A tryptophan on a helix near the end of the chain is the landmark of this site. Around it lie a few strands with greasy side chains and a loop with two prolines and a tyrosine in a row. The target is a Tc1-like transposase DDE domain-containing protein from Gammaproteobacteria, possibly just one domain of it.

Target sequence: MGLDNVDVWFQDEARFGQQNTTTRLWAKRGSRSRAVKQQQFEYAYLFGSVCPARGIGEALVVPRVNKDTMVEHLKQISTATEKGRHAVVIMDGASWHTDDIAEQFSNVSTIKLPPYSPELNPIEQVWSWLRQHYLANQSFTDYDDIVAKICAAWNRFLDSSKRVTKMCSRRWIELTS

The starting binder has 78 residues and meets the target mainly through two helices: QKEKEREKIKKKLQKIIKKFREKMKEMEKKFKKVEEEYDDDDDDDRLDKKIRKLYEEVYDLLSEFIMELPSLPMISKQ

Here is the predicted structure of the unmutated complex.
Amino acid sequence: MGLDNVDVWFQDEARFGQQNTTTRLWAKRGSRSRAVKQQQFEYAYLFGSVCPARGIGEALVVPRVNKDTMVEHLKQISTATEKGRHAVVIMDGASWHTDDIAEQFSNVSTIKLPPYSPELNPIEQVWSWLRQHYLANQSFTDYDDIVAKICAAWNRFLDSSKRVTKMCSRRWIELTS
Amino acid sequence: QKEKEREKIKKKLQKIIKKFREKMKEMEKKFKKVEEEYDDDDDDDRLDKKIRKLYEEVYDLLSEFIMELPSLPMISKQ
């Protein structure tokens, strides 16, 4: 009843991937004698949002987290929001925060929850589901493989709108038809 | 005509959102104060109890916010 014209989305970022180690022997500055070990990490970041009442979600997989990436994610939510409706995006306190990040979207508003509120954000259960059911025990060959596997897992999570609704609903965010 | 009605609801929604954002900023200050009052020697159970009480307050505020959201006719799905 109270949410007929508003979509409530829950948003967060998660990191997926593995550490790659590259060893390189290196002459040191000046007259050069060597022992430099370089570690490299291959990670991808998933910006994910779910709208439990509609059983839908949007995701963006990127190599780095920054403001431009968050704007692209909010654009996904803006585009997914039907004409005449408004999206309220509820975010954890660790998300990218500028006061004006959603101002360019006339149908999107963002709300940052205080810290220590992960239990309020149902997307933590989505991260657990992705890691447990799909990404557990995976070996990744490179960055593109990480992206492909994350995208496949996310799409599989979304295959059932009933799953999205059931996993991500809380009593206070359920809609009554 | 319907676009005019939707603008009214959007304006009301923006006021509700602004009020809720202010409440969330107040809650952030309360969490920060709890962190500043405790050190590593404090009882973990007492700290957990204070954090849970603030969490319940945020839960109640969020529930109130969602119940205040304005209505439009439902858009039929599938």

Every structure here is computed, and every outcome is inferred from those structures without any measurement. Labels such as W172, the tryptophan, always mean target residues, while binder residues go by position. The starting binder is the first running best.

## Variant 1

The replacements are F to L at position 31, E to K at 35 and I to Y at 66. Originally, position 31 rests on the target's P114 and Y116, 35 hydrogen-bonds to Y116, and 66 lies against W172.

Seemingly, this variant's predicted affinity is far lower than the running best's. The new tyrosine reaches V8, W172, I173 and T176, but the binder shifts and positions 31 and 35 only graze the proline loop. The bulky ring may be levering it out of place.

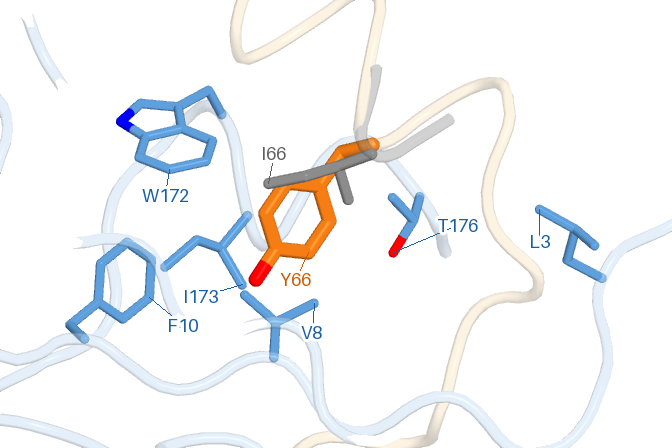
I to Y at position 66 near V8, W172, I173 and T176, with the old side chain gray, the new one orange and target residues blue. Each close-up shows one of several predicted models, with close polar atoms joined by dashes; some don't hold up in repeat predictions, and the text doesn't count them.

## Variant 2

Next come I to M at position 17, F to Y at 31 and E to A at 35. The isoleucine touches the target's I111, and the other two meet Y116.

Carrying these, the binder is predicted to bind far worse. No reliable pose emerges, so contacts cannot say which replacement is responsible.

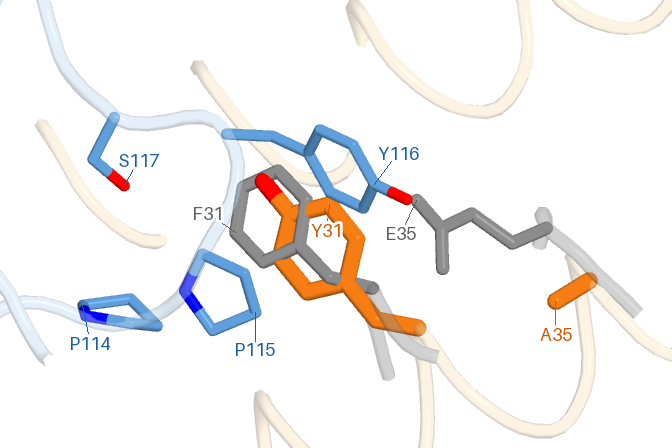
F to Y at position 31 and E to A at 35, beside P114, P115 and Y116.

## Variant 3

This variant has I to F at position 9, I to A at 51 and L to A at 62. The isoleucines brush N5 and Y116 respectively, and the leucine sits against W172.

If I had to sum up the prediction in a word, it'd be worse. The phenylalanine meets N5 and V6, while position 51 loses touch with the target. Alanine at 62 contacts L120 and W172, but probably fills that greasy space less well.

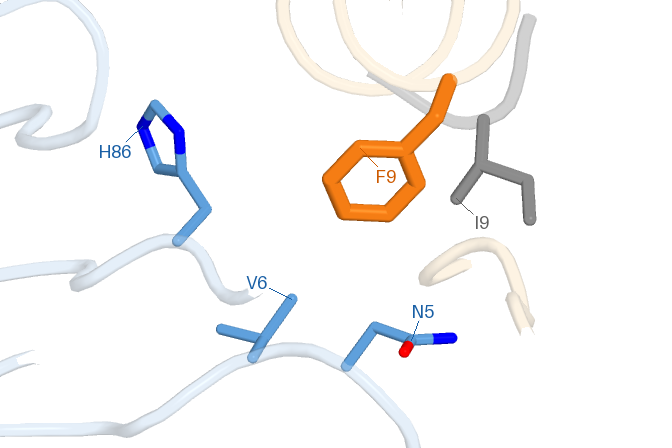
I to F at position 9, with N5, V6 and H86.

## Variant 4

Here we have R to V at position 21, L to F at 62 and M to Y at 74. The arginine hydrogen-bonds to the backbone of T110, the leucine touches W172, and the methionine touches D4.

Computed affinity appears far lower, and the binder finds no dependable placement. Valine cannot make arginine's hydrogen bond, and phenylalanine may crowd W172, though neither effect is isolated.

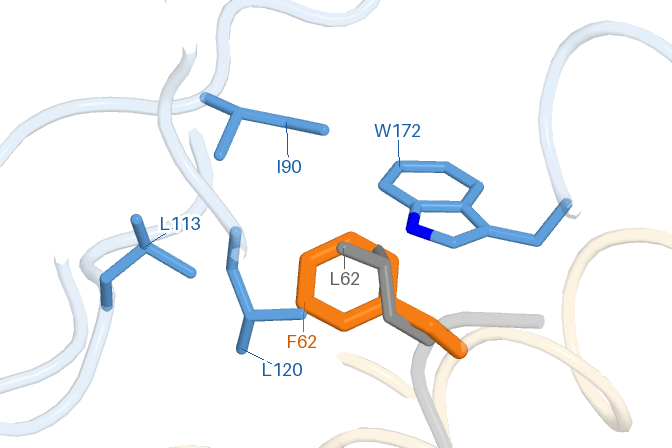
L to F at position 62 among I90, L113, L120 and W172.

## Variant 5

The replacements are V to T at position 58 and P to K at 70. The valine lies against P114 and L120, and the proline skims G2, D4, N5 and V6.

With this pair, the binder is predicted to bind better, and it becomes the running best. Threonine keeps the valine's partners. Lysine leans on L3 and hydrogen-bonds to the backbone of L175, while position 17 picks up V88 and S109. Lysine's reach and the removal of a helix-breaking proline could both help, although the threonine may share the credit.

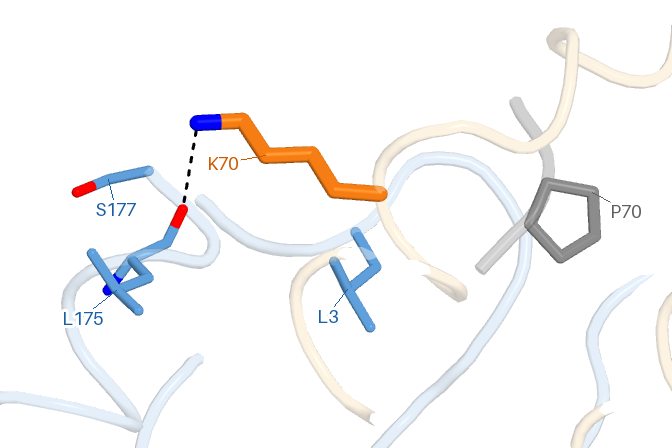
P to K at position 70 near L3, L175 and S177, with the old binder laid onto the new pose.

## Variant 6

Now come I to L at position 17, which touches V88, S109 and I111, and F to V at 31, which covers P114, P115 and Y116.

In a word, the modelled result is worse. Leucine keeps the same partners, valine loses P114, and position 21 loses a salt bridge to D99. Isoleucine's branching may fit the strands better, but the pair leaves the cause open.

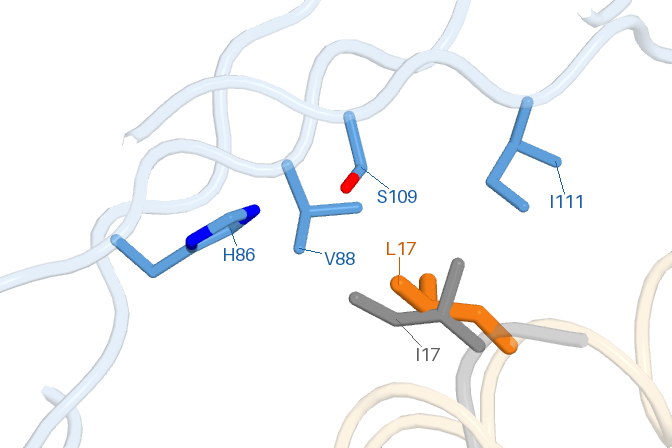
I to L at position 17, facing H86, V88, S109 and I111.

## Variant 7

This one combines E to K at position 35, L to T at 62 and K to Y at 70. The old residues meet Y116, the L120 and W172 pair, and L3 and L175, respectively.

Predicted affinity looks lower than the running best's. Lysine still hydrogen-bonds to Y116, and tyrosine trades its predecessor's contacts for G2, V8 and T176. Threonine merely grazes I90 and L113, suggesting that it is too small and polar for this hydrophobic spot.

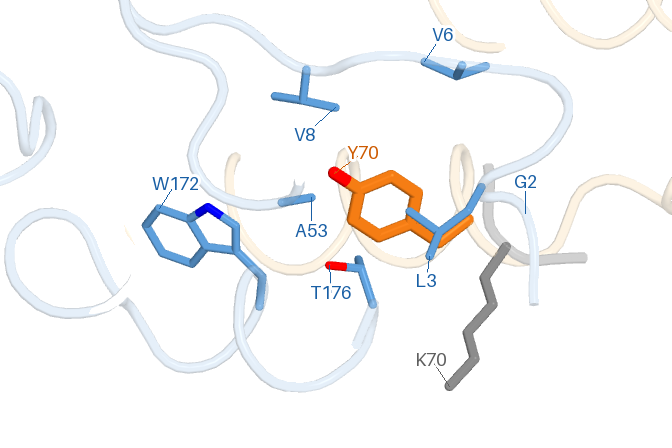
K to Y at position 70, with G2, L3, V8 and T176.

## Variant 8

The replacements are E to M at position 28, Y to E at 55 and L to E at 62. Position 28 touches P115, 55 hydrogen-bonds to E119 and touches S117 and L120, and 62 meets L120 and W172.

So changed, the binder is expected to bind far worse, with no trustworthy pose. One new glutamate would face the like charge of E119 and the other would be buried among greasy residues, both plausible penalties.

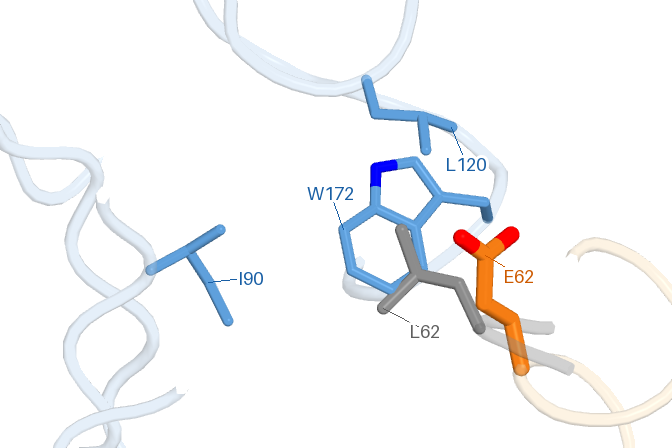
L to E at position 62, near I90, L120 and W172.

## Variant 9

Three leucines change: L to Q at position 13, L to I at 62 and L to F at 69. They rest, in order, on V6 and H86, on L120 and W172, and on L3 and V6.

My short summary of the prediction is far worse. Glutamine hardly reaches H86, isoleucine loses L120, and phenylalanine swaps L3 for H86. Added polarity and altered shapes probably disturb a close hydrophobic fit.

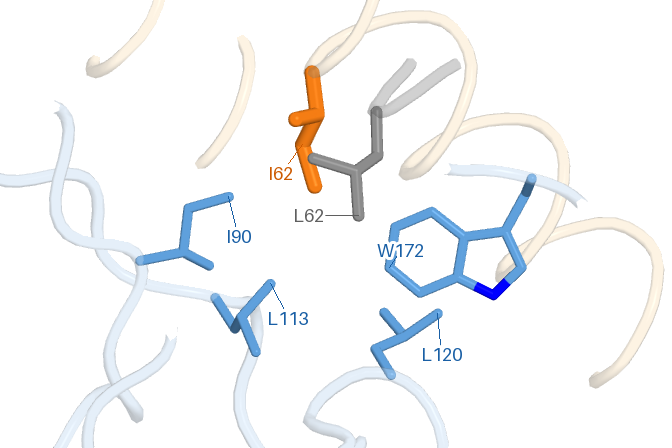
L to I at position 62, surrounded by I90, L113, L120 and W172.

## Variant 10

Here the replacements are E to K at position 28, beside P115, and Y to R at 55, where tyrosine touches S117, E119 and L120.

Seemingly, modelled affinity is about the same, so the running best stands. Arginine lies against Y116 and forms a salt bridge with E119. Lysine only brushes the target, and position 21 lets go of D99, so gains and losses may cancel.

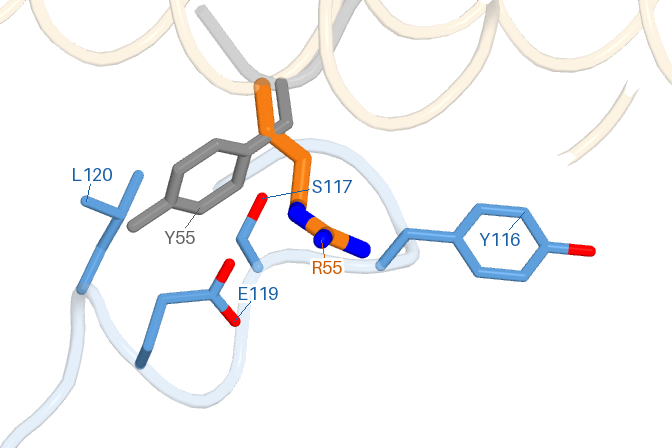
Y to R at position 55, with Y116, S117, E119 and L120.

## Variant 11

Next are F to A at position 31, M to E at 74 and I to L at 75. The phenylalanine spans P114 to Y116, the methionine touches D4, and the isoleucine holds N5, partly through a backbone hydrogen bond.

Carrying these, the binder is predicted to bind much like the running best, and they are dropped. Alanine keeps only Y116, glutamate sits near the like-charged D4, and leucine loosens from N5. Position 35 releases Y116 as 54 and 55 take it up, which may compensate. The ring at 31 appears dispensable here.

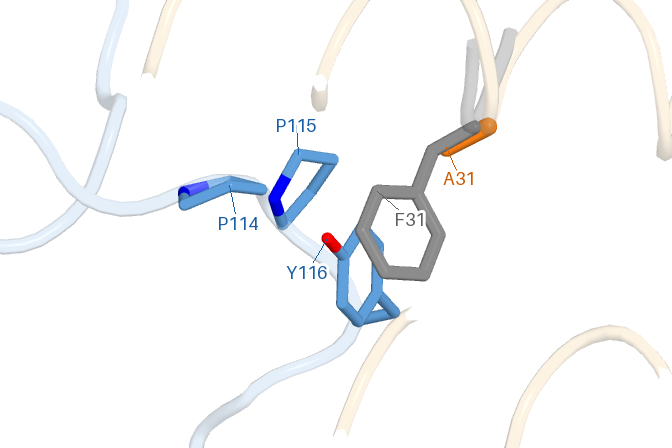
F to A at position 31, opposite P114, P115 and Y116.

## Variant 12

This variant has E to D at position 28, F to L at 31 and Y to S at 59. The first two rest on the proline loop, and the tyrosine on L120 and W172.

One word for the computed outcome is neutral, and nothing is kept. Aspartate and serine make only glancing contact, while leucine retains P115 and Y116. New contacts elsewhere may offset the losses. Leucine at 31 is tolerated here, casting suspicion on its companions in variant 1.

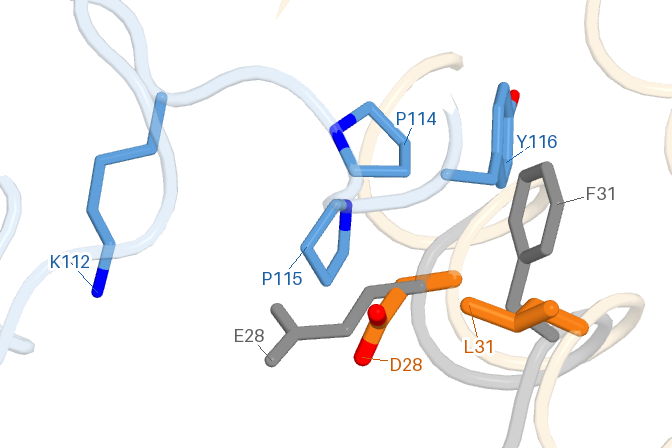
E to D at position 28 and F to L at 31, near K112, P114, P115 and Y116.

## Variant 13

Three rings are replaced: F to I at position 20, Y to R at 55 and Y to L at 59. Their partners include I111, E119 and W172, respectively.

Predicted affinity comes out higher, making this the running best. Isoleucine keeps I111, leucine keeps L120 and W172, and arginine again pairs with E119. That arginine brought no net gain in variant 10, so the smaller hydrophobic side chains may be what helps, alone or with it.

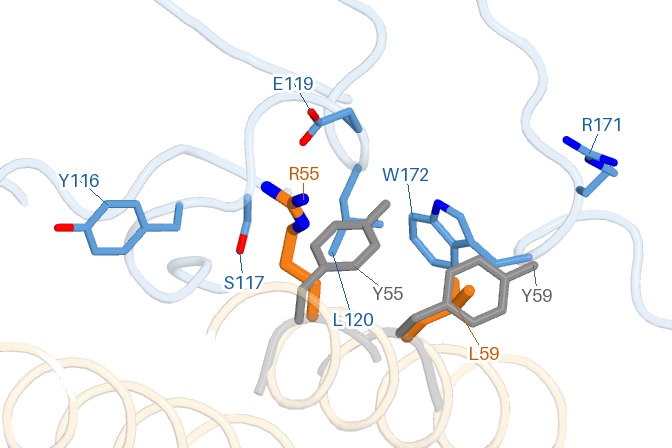
Y to R at position 55 and Y to L at 59, with Y116, E119, L120 and W172.

## Variant 14

The replacements are Q to R at position 14, R to K at 21 and E to P at 28. The glutamine skims H86 and S109, the arginine hydrogen-bonds to the backbones of D99 and T110, and the glutamate touches P115.

With these, the binder is expected to bind about as well, and the running best stays. Position 14 has no lasting contact, lysine keeps the T110 bond, and proline nestles against P114 and P115. The bond to D99 seems expendable.

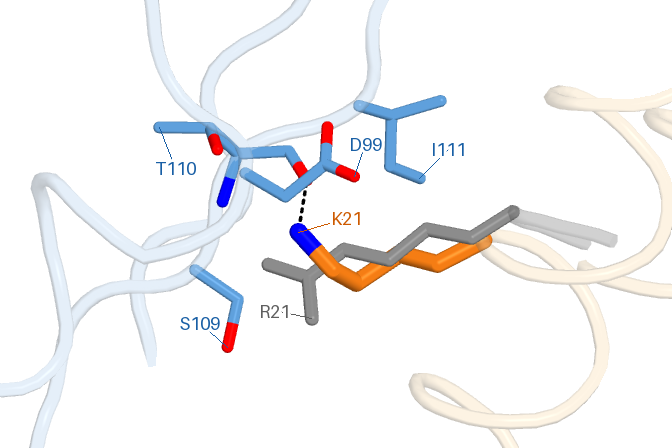
R to K at position 21, near D99, S109, T110 and I111.

## Variant 15

Now come K to R at position 15, I to M at 51 and S to V at 63. The lysine has no regular target partner, the isoleucine touches Y116, and the serine grazes W172.

Summed up in a word, the prediction is better, and this becomes the running best. Arginine makes no stable contact, methionine only brushes Y116, and valine skims W172 and L175. Position 66 gains T176, but the contacts do little to explain the improvement.

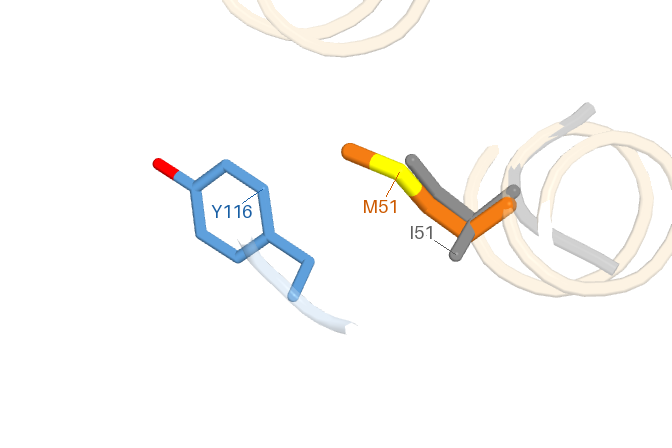
I to M at position 51, beside Y116.

## Variant 16

This variant pairs M to P at position 27, which touches P114, with L to D at 69, which touches L3 and V6.

Its affinity is predicted to be far lower, and no convincing pose forms. Proline could kink the first helix, and aspartate would push a charge into a greasy patch.

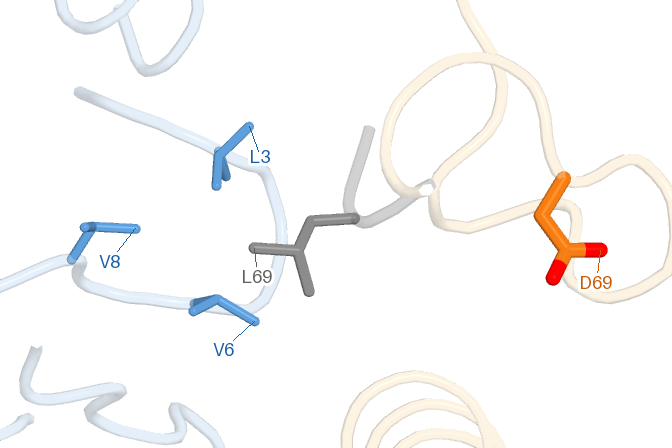
L to D at position 69 near L3, V6 and V8, with the variant laid onto the earlier design's pose.

## What the target wants

The overall best is variant 15, which also inherits the replacements of variants 5 and 13. It has a confidently modelled interface and is predicted to bind far better than the start.

Final sequence: QKEKEREKIKKKLQRIIKKIREKMKEMEKKFKKVEEEYDDDDDDDRLDKKMRKLREETLDLLVEFIMELKSLPMISKQ

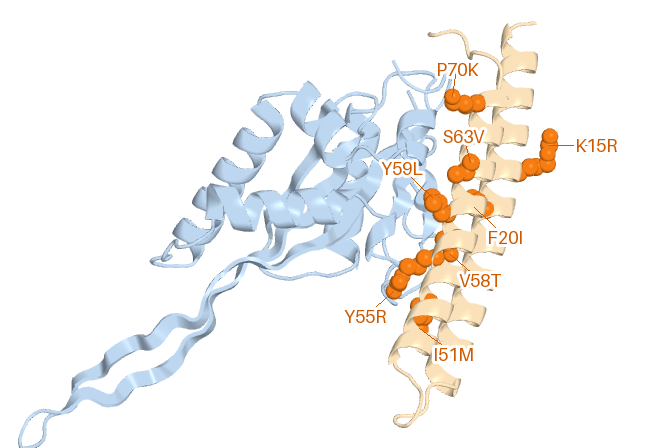
The whole final complex, with the target pale blue, the binder pale orange and side chains that differ from the start as orange spheres.

The predictions favor a hydrophobic face of mostly medium-sized side chains. Binder leucines at 59 and 62 and isoleucine at 66 gather around the target's W172. Leucines at 13 and 69 cover V6, while isoleucines at 17 and 20 and phenylalanine at 65 lie along the strands. Every variant that changes 17, 62 or 69 fares worse, though always with other replacements alongside.

Around that face, the models favor long, positive side chains: arginine or lysine at 21 for the backbone of T110, arginine at 55 for E119, and lysine at 70 for the backbone of L175. Threonine at 58 fits against P114 and L120. Positions 28 and 31 are more forgiving, and 59 can tolerate serine.

The predictions argue against acids at 55, 62 or 69, against polar residues at 13 or 62, and against larger rings at 62, 66 or 69.